Client: My target is a DUF669 domain-containing protein: MTEERAFSWDDEFTEVEDSFQIVPPGDYDFTIVDFERAHFDGSDKMPPCPMAKLTYEVQTPDGTKGRIRQNLFLHSKSEWQLTNFACAVGMMQRGDGHFRIAWNQLIGATGRMQVSVRKYNGKDYNDVKRFYDKTAAPKLHSRRVSRRSVLLTHRGRSK

My starting design is a 92-residue minibinder: DVELIYQYAGGLLEENQFVFAEVMDKLKSMGLIERVLDYLLDNYDNYSEEEIKEIFRRLIRKAMGNEISDEEIEEIANVFYEAFMEMIEEEQ

How does it sit?

Consultant: Every structure and binding effect here is a computed prediction, with no measurement behind it. The binder's first two helices make most of the contact. Its Tyr6, Ala9, Gln17 and Phe20 gather around target Trp80, while its Phe18 nestles among target Met46, Pro47, Phe73, His75, Lys77 and Ser78. Binder Tyr8 and Glu14 hydrogen-bond to target Arg130 and Asn71, respectively, and acidic side chains elsewhere pair with target Lys45, Lys129 and Arg144. Substitutions always refer to the binder, and each mutant is built on and compared with the working design, the best so far.

Client: What does p.Phe20Trp/p.Asp38Tyr do?

Consultant: Phe20 rests on target Trp80, and Asp38 grazes target Arg144. This mutant ranks worse and is dropped. It has no reliable pose, so its contacts cannot be read. The larger rings may be hard to accommodate, but that is a guess.

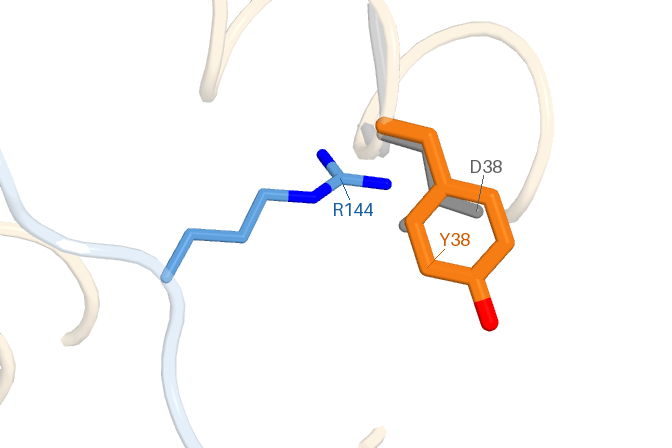
Position 38 near target Arg144, with p.Asp38Tyr overlaid on the earlier pose; in close-ups, old side chains are gray, new ones orange and target residues blue. The close-ups each come from a single predicted structure, whose polar contacts are dashed; a bond that most other predictions lack is treated as absent in the text.

Client: And p.Glu22Asp/p.Asp38Glu?

Consultant: Glu22 only brushes target Lys77, as Asp38 does target Arg144. The pair is predicted to be beneficial and becomes the working design. The binder repositions, Asp22 forms a salt bridge with Lys77, and Glu38 has no lasting contact. The shorter acid may place its charge better, though neither substitution is tested alone.

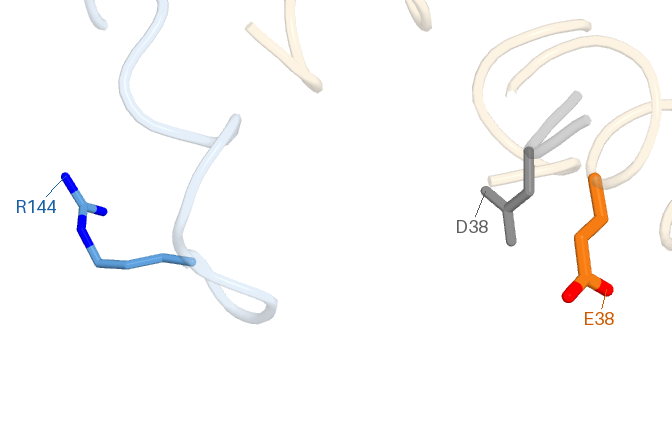
The p.Asp38Glu substitution with target Arg144.

Client: How about p.Leu13Asp/p.Val19Ile/p.Ala21Gly?

Consultant: Leu13 lies against target Arg118 and Ala21 against target Lys77, while Val19 has no steady partner. This mutant ranks better, so all three carry forward. Asp13 and Ile19 make no stable contact, and Gly21 just skims Lys77 and Trp80. The benefit may come from a shifted pose, in which binder Glu3 meets target Arg94, Phe18 packs against target Ser78, and Gln17 gains a backbone hydrogen bond with Trp80.

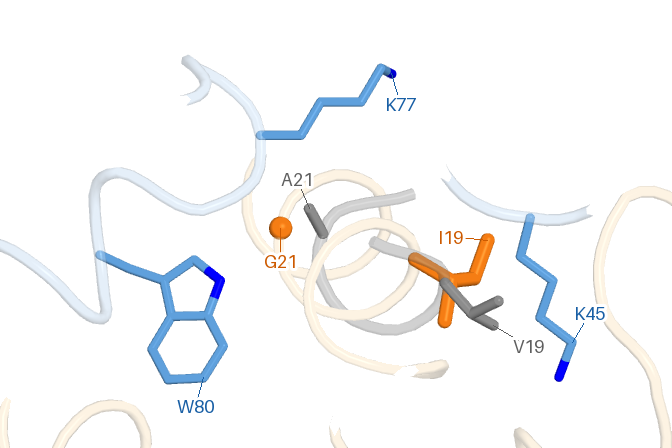
The p.Ala21Gly/p.Val19Ile substitutions with target Lys45, Lys77 and Trp80.

Client: What happens with p.Tyr8Ile/p.Phe18Val/p.Glu86Lys?

Consultant: Tyr8 packs against and hydrogen-bonds to target Arg130, with which Glu86 now forms a salt bridge. Phe18 fills its pocket. The mutant is predicted to diminish binding greatly and is discarded. Ile8 hardly reaches Arg130, Lys86 brings a like charge close to it, and Val18 touches only target Lys45 and Met46. Binder Glu15 and Asn16 also lose polar links to Lys45. Charge repulsion and an underfilled pocket could both contribute.

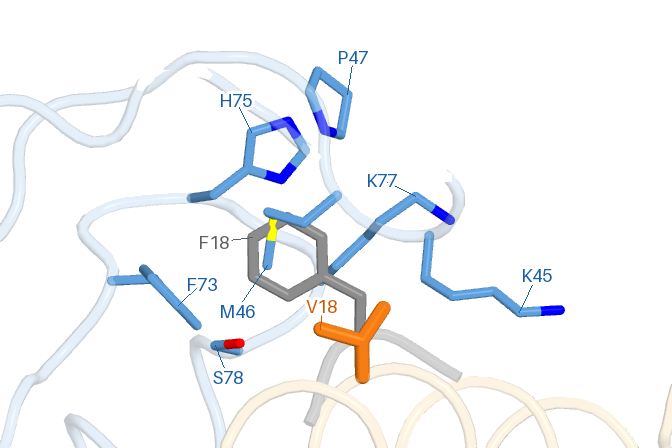
The p.Phe18Val substitution with target Lys45, Met46, Pro47, Phe73, His75, Lys77 and Ser78.

Client: And p.Asn16Ser/p.Glu86Asp?

Consultant: Asn16 hydrogen-bonds to target Lys45, and Glu86 pairs with target Arg130. A deleterious effect is predicted, so the working design stays. Neither replacement holds a contact, probably for lack of reach, and binder Glu15 loses its salt bridge to Lys45 as the pose moves.

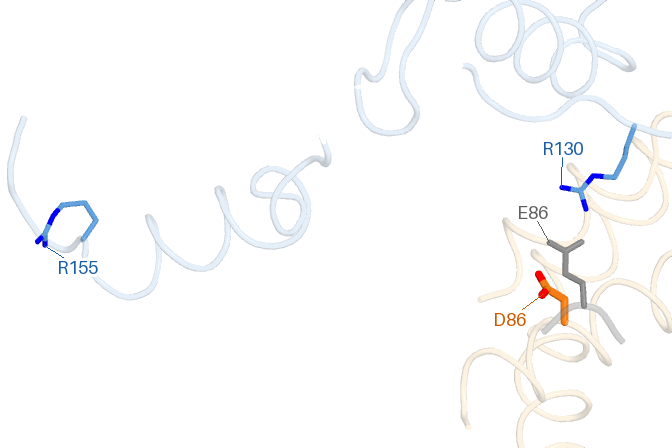
The p.Glu86Asp substitution with target Arg130 and Arg155.

Client: What about p.Leu41Ala/p.Gln92Met?

Consultant: Leu41 has no regular target contact, and Gln92 grazes target Arg148. The change is predicted to be neutral and is not adopted. Ala41 brushes target Arg155 and Met92 has no steady partner, suggesting that both positions are peripheral.

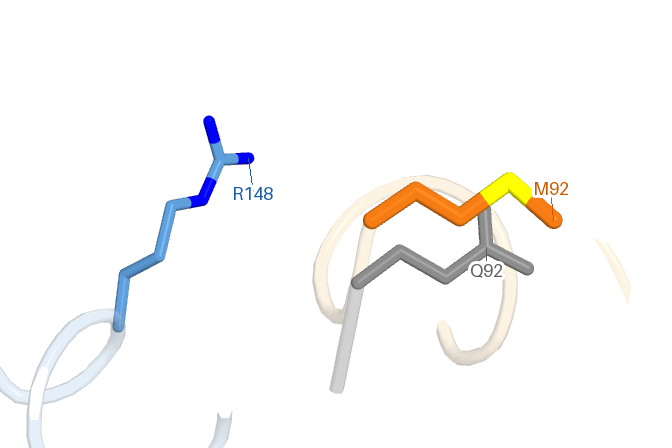
The p.Gln92Met substitution with target Arg148.

Client: How does p.Asp45Glu/p.Lys62Tyr fare?

Consultant: Neither binder residue, in helices 3 and 4 respectively, touches the target consistently. The mutant is predicted to stabilize the complex and becomes the working design. The new side chains make no steady target contact either, so the interface does not explain the gain.

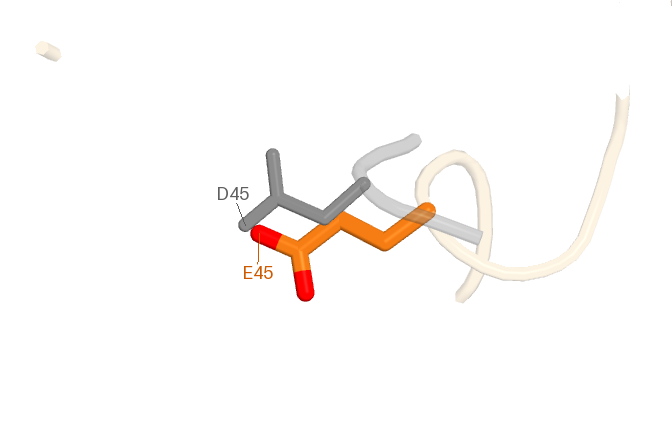
The p.Asp45Glu substitution, with no target residue near enough to draw.

Client: And p.Asp13Ser/p.Gly21Ala?

Consultant: Asp13, in a loop, has no stable partner, while Gly21 skims target Lys77 and Trp80. This pair ranks far better and is kept. Ser13 remains unengaged, but Ala21 packs against Lys77. The pose adjusts so that binder Glu14 and Glu15 lie on target Met46 and Tyr8 hydrogen-bonds to target Arg130, although Glu15 gives up its salt bridge to target Lys45. Alanine supports a helix better than glycine and adds a methyl for packing, which may help, but Ser13 could share the credit.

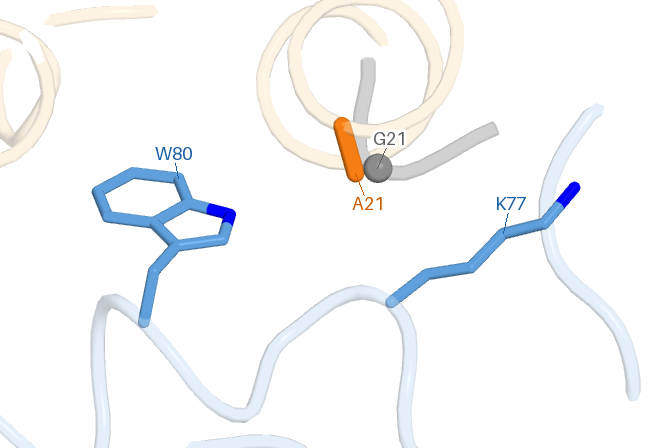
The p.Gly21Ala substitution with target Lys77 and Trp80.

Client: What does p.Glu15Ile/p.Phe18Trp do?

Consultant: Glu15 now hydrogen-bonds to target Ser43 and lies along target Lys45 and Met46, while Phe18 occupies its pocket. The mutant is predicted to destabilize the complex strongly, so it is set aside. Ile15 retains only Met46, Trp18 keeps most of the pocket but misses target Ser78, and binder Glu14 slips off Met46. Isoleucine cannot supply the hydrogen bond, and the larger ring may displace the helix.

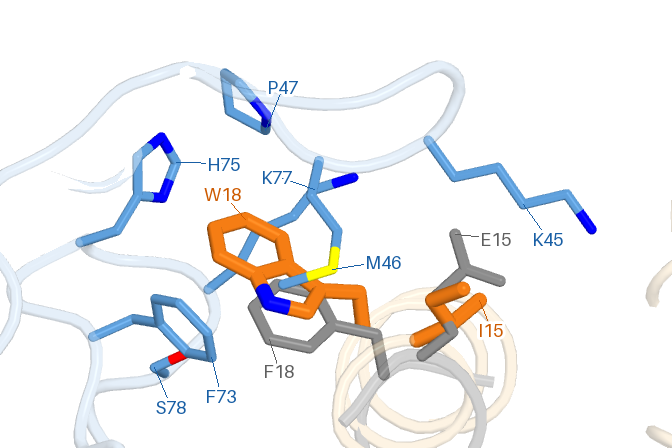
The p.Phe18Trp/p.Glu15Ile substitutions with target Lys45, Met46, Pro47, Phe73, His75, Lys77 and Ser78.

Client: And p.Glu15Phe/p.Asp22Leu?

Consultant: Glu15 spans target Ser43, Lys45 and Met46, and Asp22 pairs with target Lys77. Binding is predicted to diminish sharply, and neither substitution is retained. Phe15 touches only Lys45, Leu22 scarcely meets Lys77, and binder Phe18 loses target Phe73 and Ser78. Hydrophobic groups seem poor replacements for acids beside these lysines.

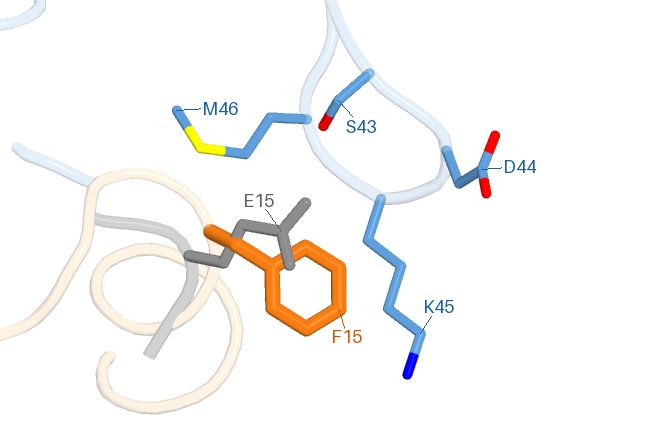
The p.Glu15Phe substitution with target Ser43, Asp44, Lys45 and Met46.

Client: How about p.Glu14Gln/p.Glu90Ala?

Consultant: Glu14 hydrogen-bonds to target Asn71 and packs against target Met46 and Phe73, whereas Glu90 only brushes target Lys139. This one ranks far worse and is left behind. Gln14 keeps just Phe73, and Ala90 has no steady contact. Binder Phe18 slides from target Pro47 and His75 toward Phe40 and Lys45, suggesting that the carboxylate at 14 helps position helix 2.

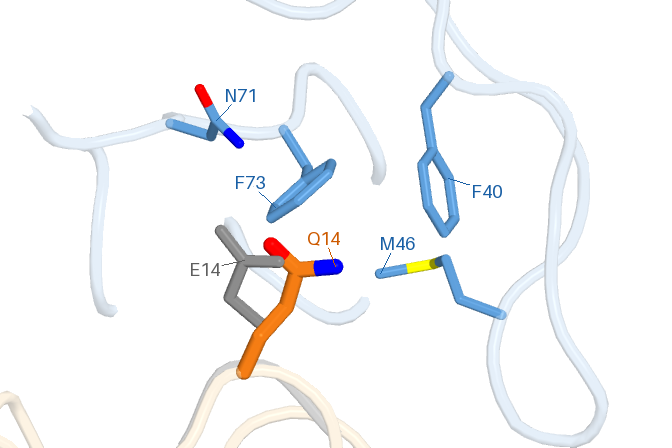
The p.Glu14Gln substitution with target Phe40, Met46, Asn71 and Phe73.

Client: What about p.Glu15Val/p.Ile19Val/p.Glu82Asp?

Consultant: Glu15 contacts target Ser43, Lys45 and Met46, Ile19 now leans on Lys45 too, and Glu82 pairs with target Lys129. The prediction is strongly deleterious, so the working design stands. Asp82 preserves the salt bridge, but both valines barely reach the target. They are probably too short to hold the Lys45 loop.

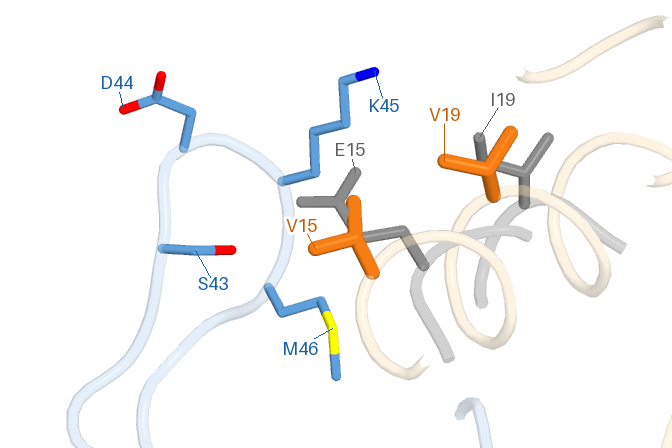
The p.Glu15Val/p.Ile19Val substitutions with target Ser43, Asp44, Lys45 and Met46.

Client: And p.Glu14Gln/p.Gln17Leu?

Consultant: Glu14 touches target Met46, Asn71 and Phe73, and Gln17 rests on target Trp80. The mutant ranks worse and is not kept. Here Gln14 retains the Asn71 hydrogen bond, and Leu17 packs against both Phe73 and Trp80. However, binder positions 14 and 15 leave Met46, and Ile19 leaves target Lys45. That looser hold on the loop may outweigh the added packing.

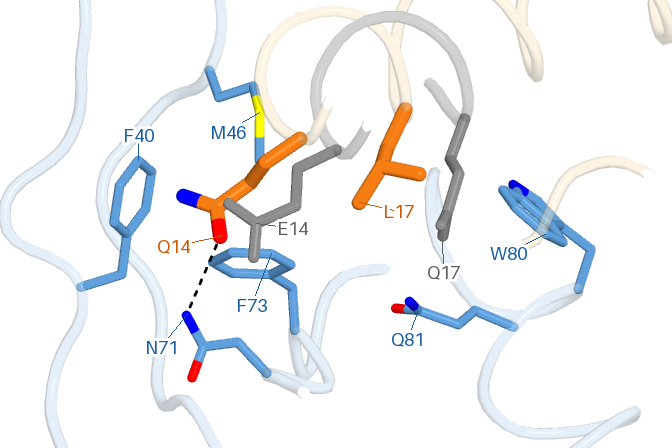
The p.Glu14Gln/p.Gln17Leu substitutions with target Phe40, Met46, Asn71, Phe73, Trp80 and Gln81.

Client: What happens with p.Tyr8Gln/p.Glu15Asp/p.Glu90Trp?

Consultant: Tyr8 engages target Arg130, Glu15 links to target Ser43, Lys45 and Met46, and Glu90 grazes target Lys139. These substitutions are predicted to destabilize the complex and are dropped. Trp90 does pack against Lys139, but Gln8 hardly touches Arg130, and Asp15 retains only Lys45. Position 15 appears to need length as well as charge, though losing the tyrosine ring may also matter.

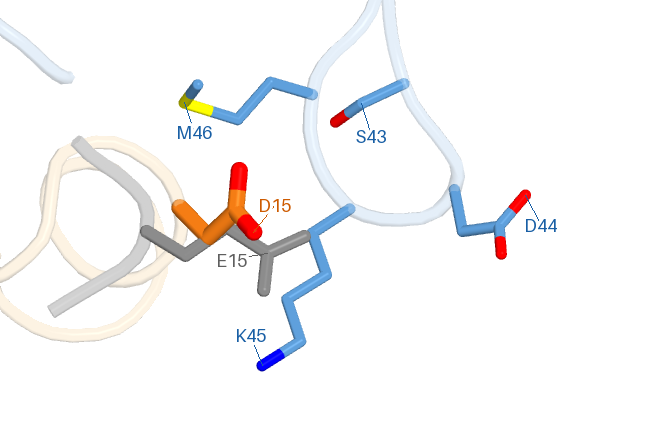
The p.Glu15Asp substitution with target Ser43, Asp44, Lys45 and Met46.

Client: And p.Asp1Pro/p.Tyr6Glu?

Consultant: Asp1 brushes target Lys139, while Tyr6 packs against target Trp80 and has a backbone hydrogen bond with target Asn84. A large drop in binding is predicted, so the pair goes no further. Pro1 has no steady contact, and Glu6 keeps both partners, yet binder Glu14 and Glu15 come off target Met46. An acid may suit Trp80 less than a ring does, but the local contacts do not establish this.

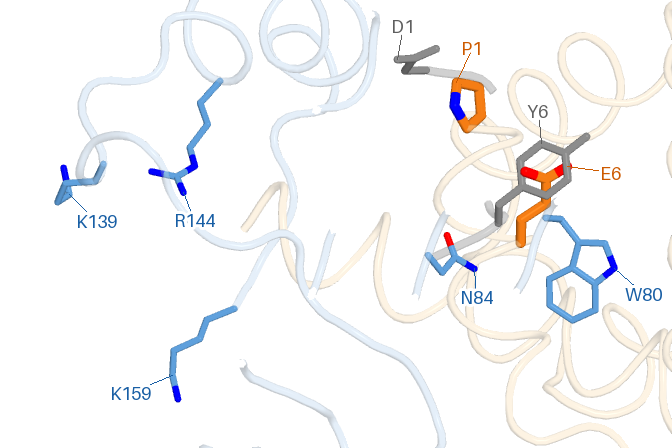
The p.Tyr6Glu/p.Asp1Pro substitutions with target Trp80, Asn84, Lys139, Arg144 and Lys159.

Client: How does p.Asp1Glu/p.Glu14Gln fare?

Consultant: Asp1 skims target Lys139, and Glu14 contacts target Met46, Asn71 and Phe73. It ranks far worse, leaving the working design unchanged. Glu1 finds no lasting partner, Gln14 keeps only Phe73, and binder Phe18 again slides toward target Phe40 and Lys45. Every Gln14 mutant loses Met46 packing, which implicates that substitution, although it never appears alone.

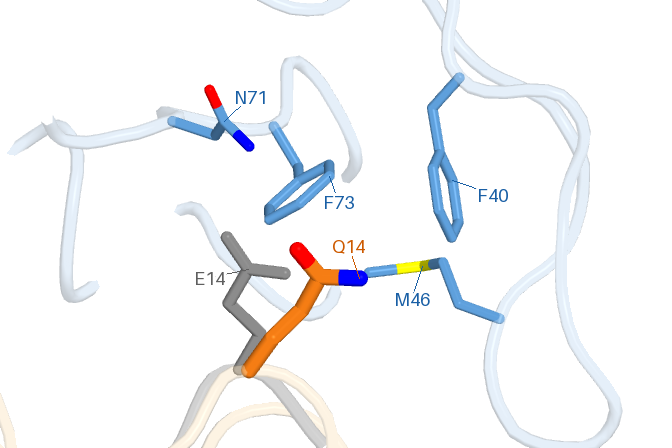
The p.Glu14Gln substitution with target Phe40, Met46, Asn71 and Phe73.

Client: And p.Ala21Gly/p.Asp22Glu?

Consultant: Ala21 packs against target Lys77, and Asp22 forms a salt bridge with it. The mutant is predicted to be highly deleterious and is discarded. Glu22 keeps the bridge, but Gly21 only skims Lys77 and Trp80, and the pose moves. Lost packing and a more flexible helix are plausible causes. Gly21 does appear in an earlier improvement, where the accompanying substitutions may mask its cost.

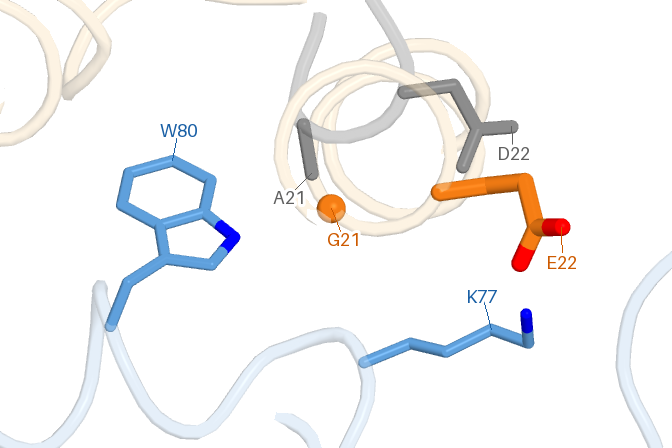
The p.Ala21Gly/p.Asp22Glu substitutions with target Lys77 and Trp80.

Client: Which design is best overall?

Consultant: The working design, which ranks far better than the start and has a confidently predicted interface. Its net changes are p.Leu13Ser/p.Val19Ile/p.Glu22Asp/p.Asp38Glu/p.Asp45Glu/p.Lys62Tyr, giving this sequence: DVELIYQYAGGLSEENQFIFADVMDKLKSMGLIERVLEYLLDNYENYSEEEIKEIFRRLIRYAMGNEISDEEIEEIANVFYEAFMEMIEEEQ

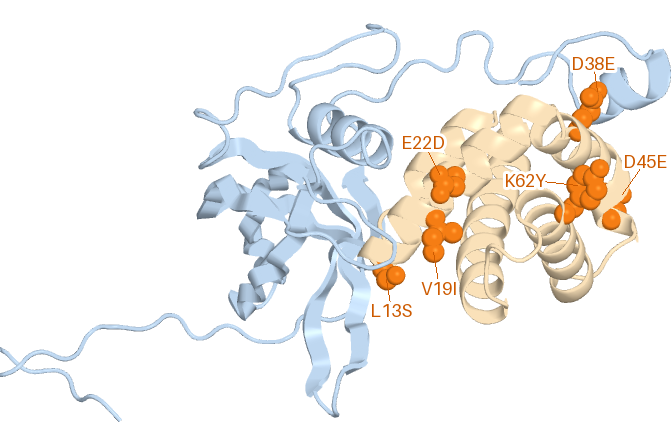
The whole final complex, with the target pale blue, the binder pale orange and side chains that differ from the start as orange spheres.

Client: So what does this target want from a binder?

Consultant: The predictions favor an interface carried by helices 1 and 2, bearing in mind that every mutant combines substitutions. On the binder, they favor Phe18 in the target pocket around Met46, Phe73 and His75, aromatic Tyr6 and Phe20 against target Trp80, and Tyr8 offering a ring and a hydrogen bond to target Arg130. Long acidic side chains suit positions 14 and 15, reaching target Asn71 and Ser43 while lying on Met46. Ile19 supplies packing against target Lys45, and small Ala21 with short, acidic Asp22 suits target Lys77. Binder Glu72, Glu82 and Glu91 add salt bridges to target Lys45, Lys129 and Arg144.

The predictions disfavor resizing Phe18, replacing the tyrosines at 6 and 8, neutralizing Glu14, making position 15 shorter or hydrophobic, swapping Ala21 for glycine, and putting positive charge beside target Arg130.